# A minibinder against thymidylate kinase

The surface covered on thymidylate kinase from Acidobacteriota bacterium consists mostly of helices and loops, with charged side chains lying among prolines and aromatic rings. The binder is a 66-residue chain with three helices. Every structure and effect on binding described here is a computed prediction, not a measurement.

Target sequence: MSGAHAFFITIEGIEGAGKSTQAGLLARAMRRAGGSCLETREPGGGAGRVGPALRDLLRDPTVWRELGLAEIYLYAAARAHHVESVIRPALDRGCHVVCDRFLDSTRAYQGAGRGRDPGLIEALHRLPPLDLRPHRTILLDLDPRDGLARAAARPGRPRGYDEEDVAFFRRVREGFLRIAEREPSRVCVVDASPPAREVHEAVVGAVRDLFPGIAPLDRVE

Starting binder: MESRRERRERRRRNLDKLIEFFESGTFDRRELRELRRQARFWFGDDDDEDSEEVDDLLREIEEALE

Predicted complex (target, then binder):
Amino acid sequence: MSGAHAFFITIEGIEGAGKSTQAGLLARAMRRAGGSCLETREPGGGAGRVGPALRDLLRDPTVWRELGLAEIYLYAAARAHHVESVIRPALDRGCHVVCDRFLDSTRAYQGAGRGRDPGLIEALHRLPPLDLRPHRTILLDLDPRDGLARAAARPGRPRGYDEEDVAFFRRVREGFLRIAEREPSRVCVVDASPPAREVHEAVVGAVRDLFPGIAPLDRVE
Amino acid sequence: MESRRERRERRRRNLDKLIEFFESGTFDRRELRELRRQARFWFGDDDDEDSEEVDDLLREIEEALE
């Protein structure tokens, strides 16, 4: 009999919200609380040669221009492979999983942002292995102007956005917020505007019901 | 599985594909905005080794949007 219960946690948000940083900090905090934890990401997080190949295909510019609705199926295929080859095996052995982006990214970006049919996205994700749901999703909420500014903060980096880009990311953000409204027991909205340490503390708070012994890291490095 | 070096080499190859795609094509404004968003999404984080080339690409896209 396995006594270990493994949790699947996802981190979501627009660019600049700090998902990678917060996923790493959360995974470390979970390990300190006494569990094993796998840190992974999408798209293309699956094992072996297939994961990287799917990621390469998804970032091939010819896919963006010509693919239309097949884009949804490619993201779904990459997610299915990731679930079967990495996420579910880790959960089955009692290892927690923190994943940077998952289903809610497809809902927000492809659905709300690009106007793809939410019915298609949902229908695909009712089918195994895509019917896996996170126990908790942390939405790192950030004003799109701030997110784009953070992404462009390096010296000499062009700002690289205009009002159409801001409008796109506003639709994405609103898509995330609608998901949080519909699934308030799963999705916890965390203000991502403060410095990383304060966001980390809030993220830890957002999972404390699942991990009663969890505490923020002493240092956010 | 994939080592840090292998990830960097794969990232480099994919950045080169994106640069070649931009340089070899003709794009309307919607497509140029999409290229900029994709460049930031796939190449805008984490690895400083390619940051100058990513910045150059983003600048060129921005100039094309003008």

Each mutant is made from the best design so far, the current lead, and compared with it. Residues belong to the binder unless marked as the target's.

## 1. F27H, E53A, R59E

F27 rests against target R65, E53 has no lasting contact, and R59 touches target P158 and hydrogen-bonds to the G156 backbone. The mutant ranks level with the current lead and is set aside. E59 pairs with target R157 while H27 loses contact, so small effects may cancel.

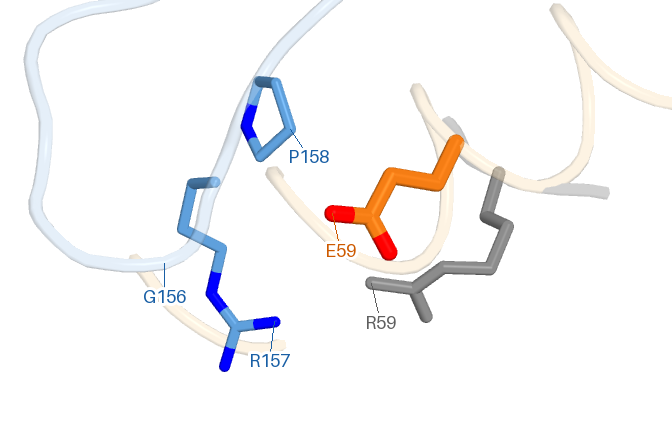
R59E beside target G156, R157 and P158, with the old side chain gray, the new one orange and the target blue. Throughout, dashed lines are the polar contacts of just the one model drawn; the discussion ignores those that don't recur across predictions.

## 2. R37F, Q38R, R59E

R37 pairs with target D165 and touches F168, Q38 lies against target W64, and R59 meets target G156 and P158. No change is predicted, and the starting design stays. F37 joins target Y109, F168 and F169, while R38 and E59 form salt bridges with target E71 and R157. These contacts do not explain the tie.

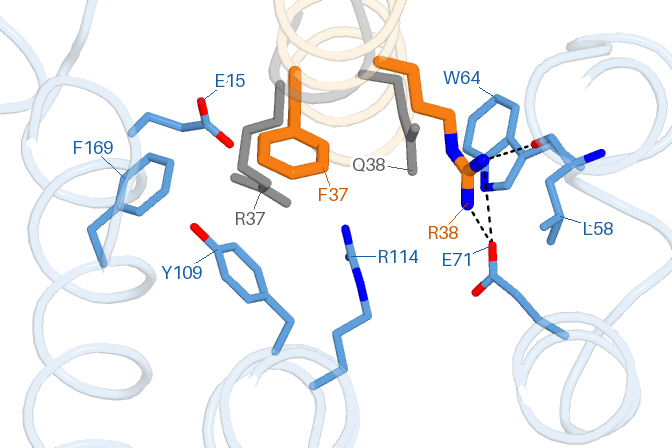
R37F and Q38R with target W64, E71, Y109 and F169.

## 3. L18M, F27L, R29K

L18 touches target P61, F27 touches target R65, and R29 has no regular partner. The calculation is indifferent, so nothing is kept. M18 preserves the proline contact, L27 only grazes target R65, and K29 stays free. These conservative swaps probably disturb little.

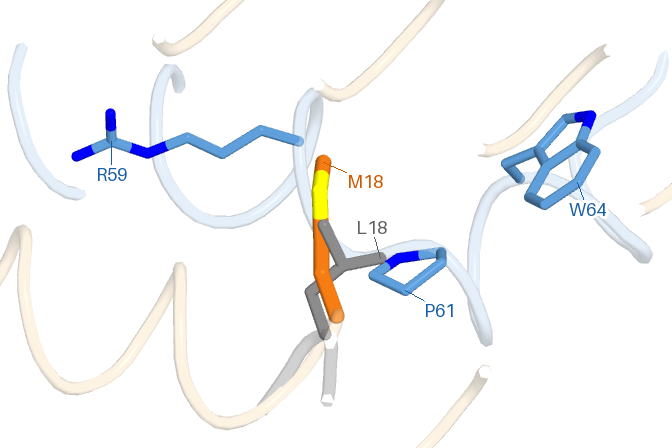
L18M near target R59, P61 and W64.

## 4. F21N, R36K, F41L

F21 covers target P61, T62 and R65. R36 contacts target G160 and Y161 and pairs with D162 and D165, while F41 meets target P43 and R101. This mutant ranks lower and is dropped. The model cannot place it reliably, perhaps because two rings and a branched hydrogen-bond donor disappear together.

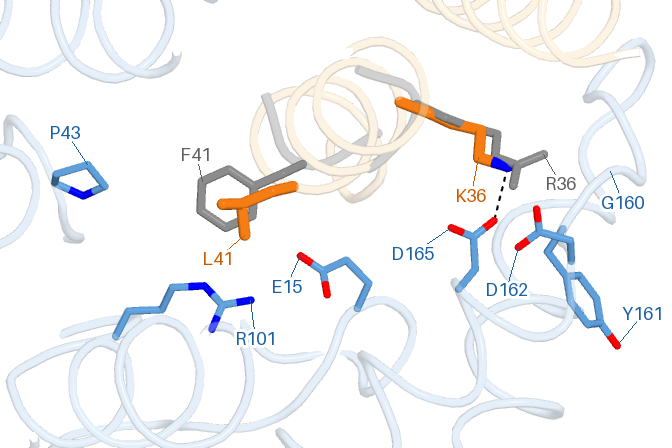
R36K and F41L with target P43, R101, D162 and D165.

## 5. R7Y, R59E

R7 has no stable partner, and R59 contacts target G156 and P158. The result is a predicted gain, and both edits enter the current lead. Y7 lies against target R55, and E59 pairs with target R154. Tyrosine can pack against arginine without charge repulsion and is the likelier contributor, since earlier mutants carrying R59E tie, though neither edit is isolated.

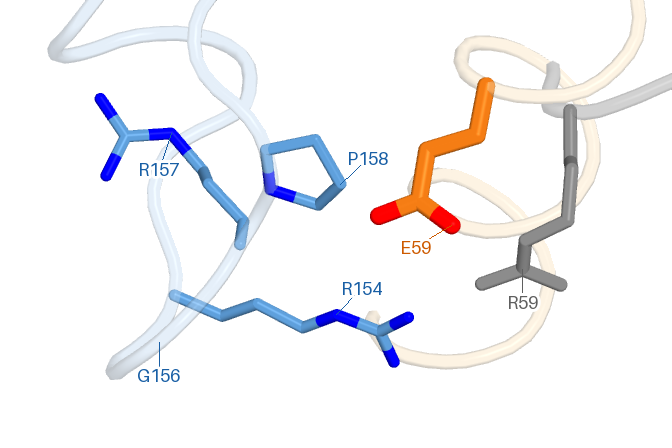
R59E among target R154, G156, R157 and P158.

## 6. Y7L, K17R, F41V

Y7 touches target R55, K17 meets target D60 and P61, and F41 now sits against target E15, R101 and Y109. The calculation strongly disfavors the mutant, leaving the current lead unchanged. No dependable pose emerges. Leucine and valine may be poor substitutes for flat rings beside arginines.

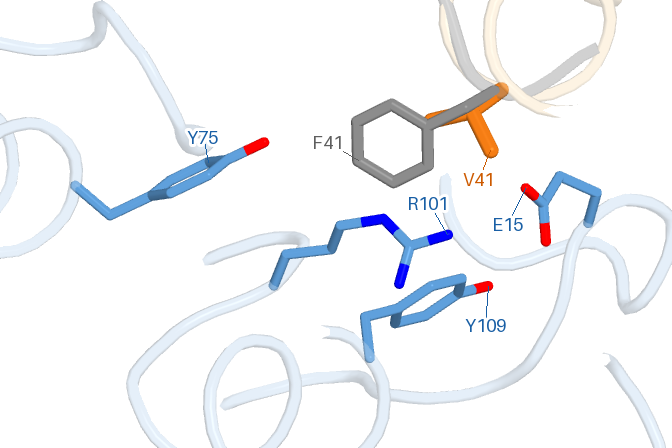
F41V laid onto the earlier design's pose, with target E15, Y75, R101 and Y109.

## 7. R4E, S51A

Neither R4 nor S51 holds a target contact. Together the edits are predicted to stabilize the complex, and both are kept. E4 pairs with target R41, Y7 gains a hydrogen bond to target R59, and A51 stays free. The charge reversal plausibly suits this arginine-rich patch.

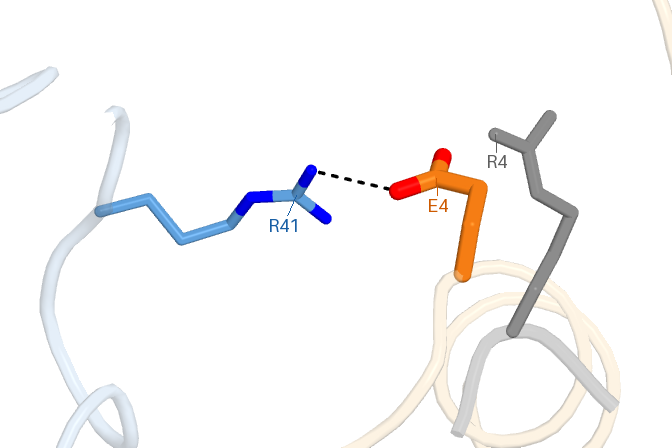
R4E beside target R41.

## 8. Y7D, E31Y, R40W

Y7 lies against target R41 and R55 and hydrogen-bonds to target R59. E31 pairs with target R65, and R40 touches target L148 and F169. A large predicted loss rules the mutant out. D7 pairs with target R41 and R55, Y31 contacts target P61 and R65, and W40 extends to target Y161 and D165. These additions may not repay the lost ring at position 7 and the broken salt bridges of E4 and E31.

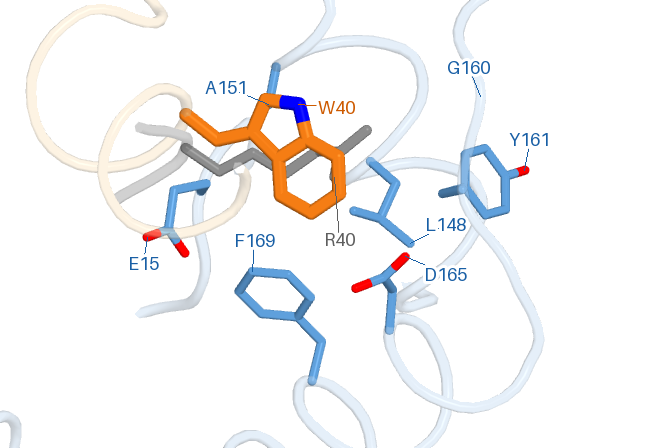
R40W with target L148, Y161, D165 and F169.

## 9. F21Y, F43H, D55S

F21 rests on target P61 and T62, F43 brushes target R59, and D55 pairs with target R154. The mutant ranks far lower and is discarded. Its placement is uncertain; more polar rings or the missing negative charge could be responsible.

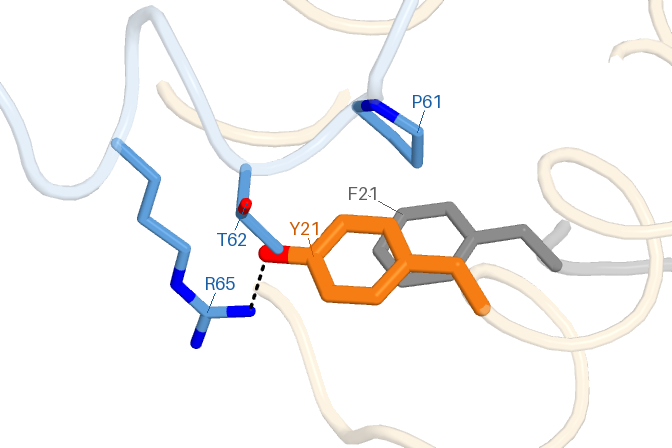
F21Y near target P61, T62 and R65.

## 10. Y7E, F21Q

Y7 engages target R41, R55 and R59, while F21 covers target P61 and T62. Replacing both is predicted to destabilize the complex greatly, so the rings stay. No credible pose is found, suggesting that flexible polar side chains cannot supply the packing of one or both rings.

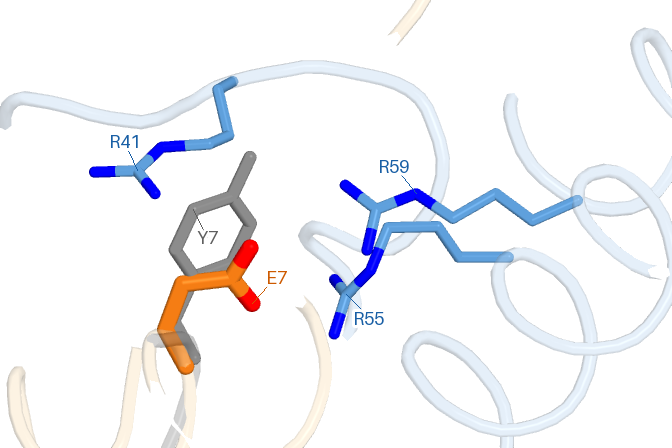
Y7E laid onto the earlier design's pose, with target R41, R55 and R59.

## 11. R30D, Q38R, E53A

Of the three old residues, only Q38 holds a contact, against target W64. The calculation favors this mutant, which becomes the current lead. R38 keeps that contact and pairs with target E71, despite nearby target R114; D30 and A53 make no steady contacts. The salt bridge may help, but Q38R and E53A each appear in earlier ties, so the credit is unresolved.

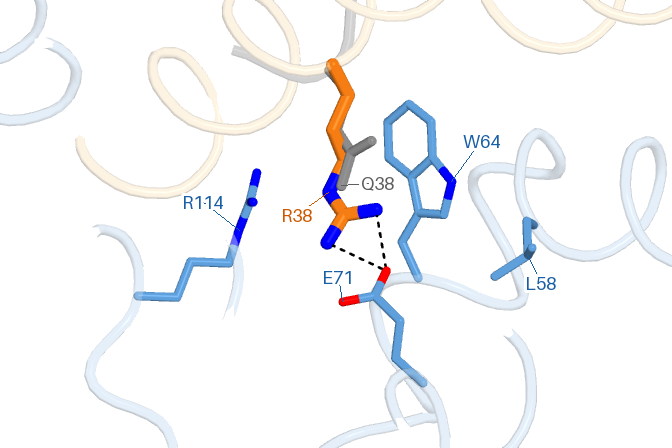
Q38R with target L58, W64, E71 and R114.

## 12. R10Y, L18R, E52Q

R10 touches target P52 and pairs with target D56, close to target R55. L18 meets target P61 and W64, and E52 pairs with target R157. The predicted loss is large, and none of the edits is kept. The pose is unresolved, possibly because two salt bridges go and a charge enters a nonpolar contact.

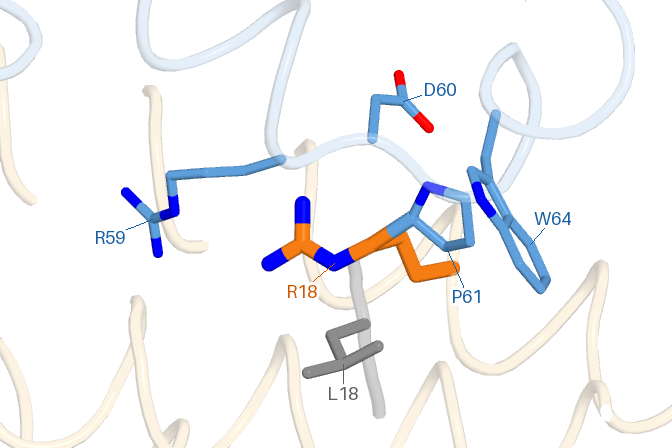
L18R near target R59, D60, P61 and W64.

## 13. Y7R, R38H, E52P

Y7 contacts target R41, R55 and R59, R38 meets target W64 and E71, and E52 pairs with target R157. Ranking far below the current lead, the mutant is dropped. The binder shifts, R7 and P52 lack partners, and H38 touches target R59 and W64 without reaching E71. Charge repulsion at position 7 and proline in helix 3 are both plausible causes.

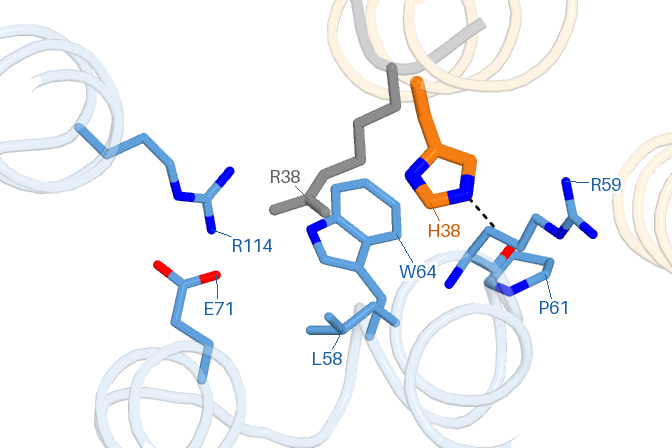
R38H with target R59, W64, E71 and R114.

## 14. R37F, D48G, D56E

R37 pairs with target D165 and touches F168 and F169. D48 is free, and D56 pairs with target R157. The mutant ranks higher, and all three edits carry forward. F37 nestles among target Y109, R114, F168 and F169, while G48 and E56 have no lasting contacts. A ring seems suited to this aromatic pocket, although the tie in mutant 2 suggests that any benefit depends on other residues.

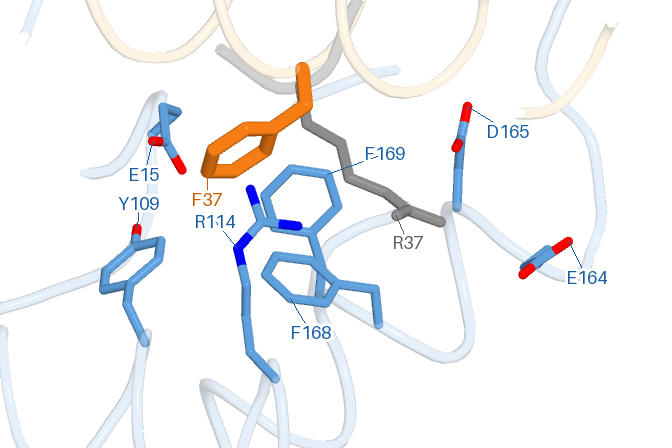
R37F among target Y109, R114, D165, F168 and F169.

## 15. R11S

R11 sits close to another positive charge, target R59. This single edit brings a predicted gain and joins the current lead. S11 hardly touches that arginine, but F43 now packs against it. G44 also gains a backbone hydrogen bond with target A152, and E62 pairs with target R159. Relieving repulsion probably lets the binder settle better.

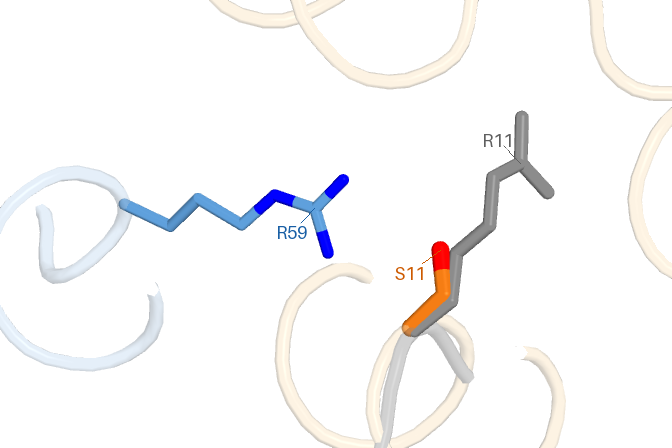
R11S beside target R59.

## 16. E2L, D45F

E2 touches target P52 and pairs with target R55, while D45 skims target E15 and G16. The mutant is heavily disfavored by the calculation and is not kept. F45 packs against target E15, G16 and A151, and L2 retains only the proline contact. E4 and Y7 also lose polar bonds, so a loosened N-terminal end may outweigh the added packing.

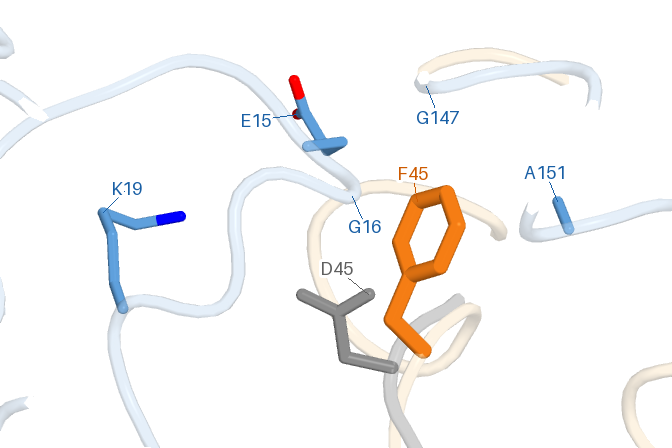
D45F with target E15, G16 and A151.

## 17. Y7R, F37R, E52P

Y7 engages target R41, R55 and R59, F37 fills the target's aromatic pocket, and E52 is now free. The edits are predicted to destabilize the complex sharply, so the current lead stands. R37 regains target D165 but sits near target R114, R7 and P52 lack partners, and the binder moves. Mutant 13 shares Y7R, E52P and a shifted pose, so F37R need not be the cause.

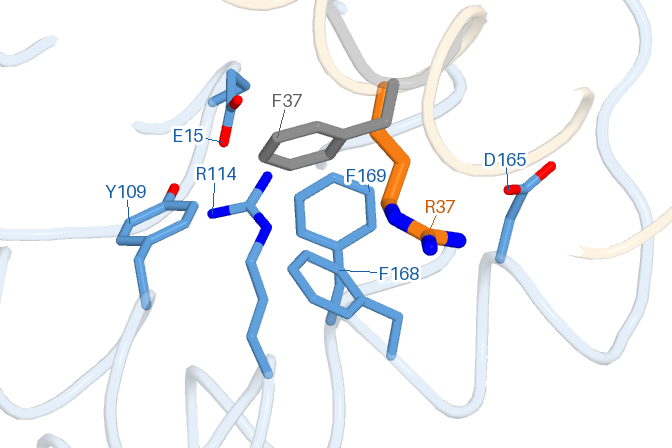
F37R with target Y109, R114, D165, F168 and F169.

## 18. F21L, E31P

F21 spans target P61, T62 and W64, and E31 touches target W64 and pairs with R65. A large predicted loss follows, and the mutant is set aside. L21 reaches only target P61, and P31 loses contact. Reduced packing and the missing salt bridge may both matter, and proline could distort helix 2.

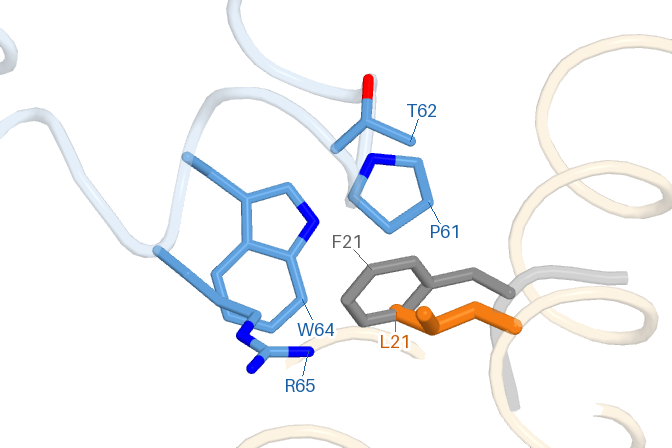
F21L with target P61, T62, W64 and R65.

## The resulting design

Mutant 15 is the best overall, ranking far above the start with a confidently predicted interface. It carries R4E, R7Y, R11S, R30D, R37F, Q38R, D48G, S51A, E53A, D56E and R59E.

Final binder: MESEREYRERSRRNLDKLIEFFESGTFDRDELRELRFRARFWFGDDDGEDAEAVDELLEEIEEALE

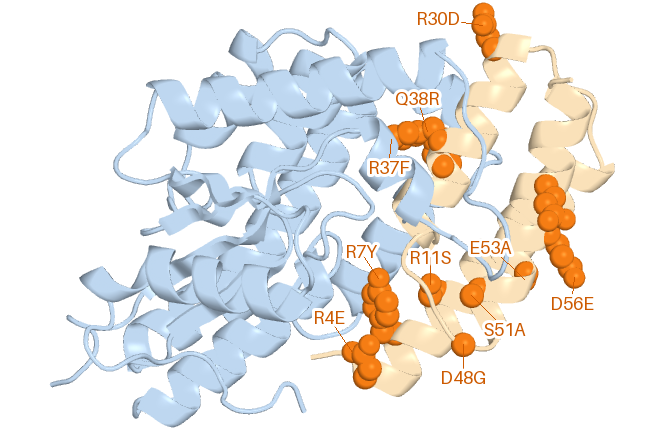
The final complex, with the target pale blue, the binder pale orange and side chains that differ from the start as orange spheres.

## What this target wants

At the target's R41, R55 and R59 patch, the predictions favor acidic E2 and E4, aromatic Y7, and a small neutral residue at position 11. Only that last preference comes from an isolated edit. Further along helix 1, they favor nonpolar L18 and F21 over target P61.

On helix 2, the favored design puts F37 among target Y109, F168 and F169, F41 against target R101 and Y109, and W42 against target P43, L58 and Y75. Complementary charges surround these rings: E31 with target R65, R38 with target E71, and R36 with target D162 and D165. Acidic D55 and E62 on helix 3 face target R159.

The predictions argue against positive charge at positions 7 and 11, prolines in the helices, and trading salt bridges for bulk. Every mutant that replaces Y7, F21 or F41 ranks lower, though always with other edits present, so keeping those rings is the safer choice.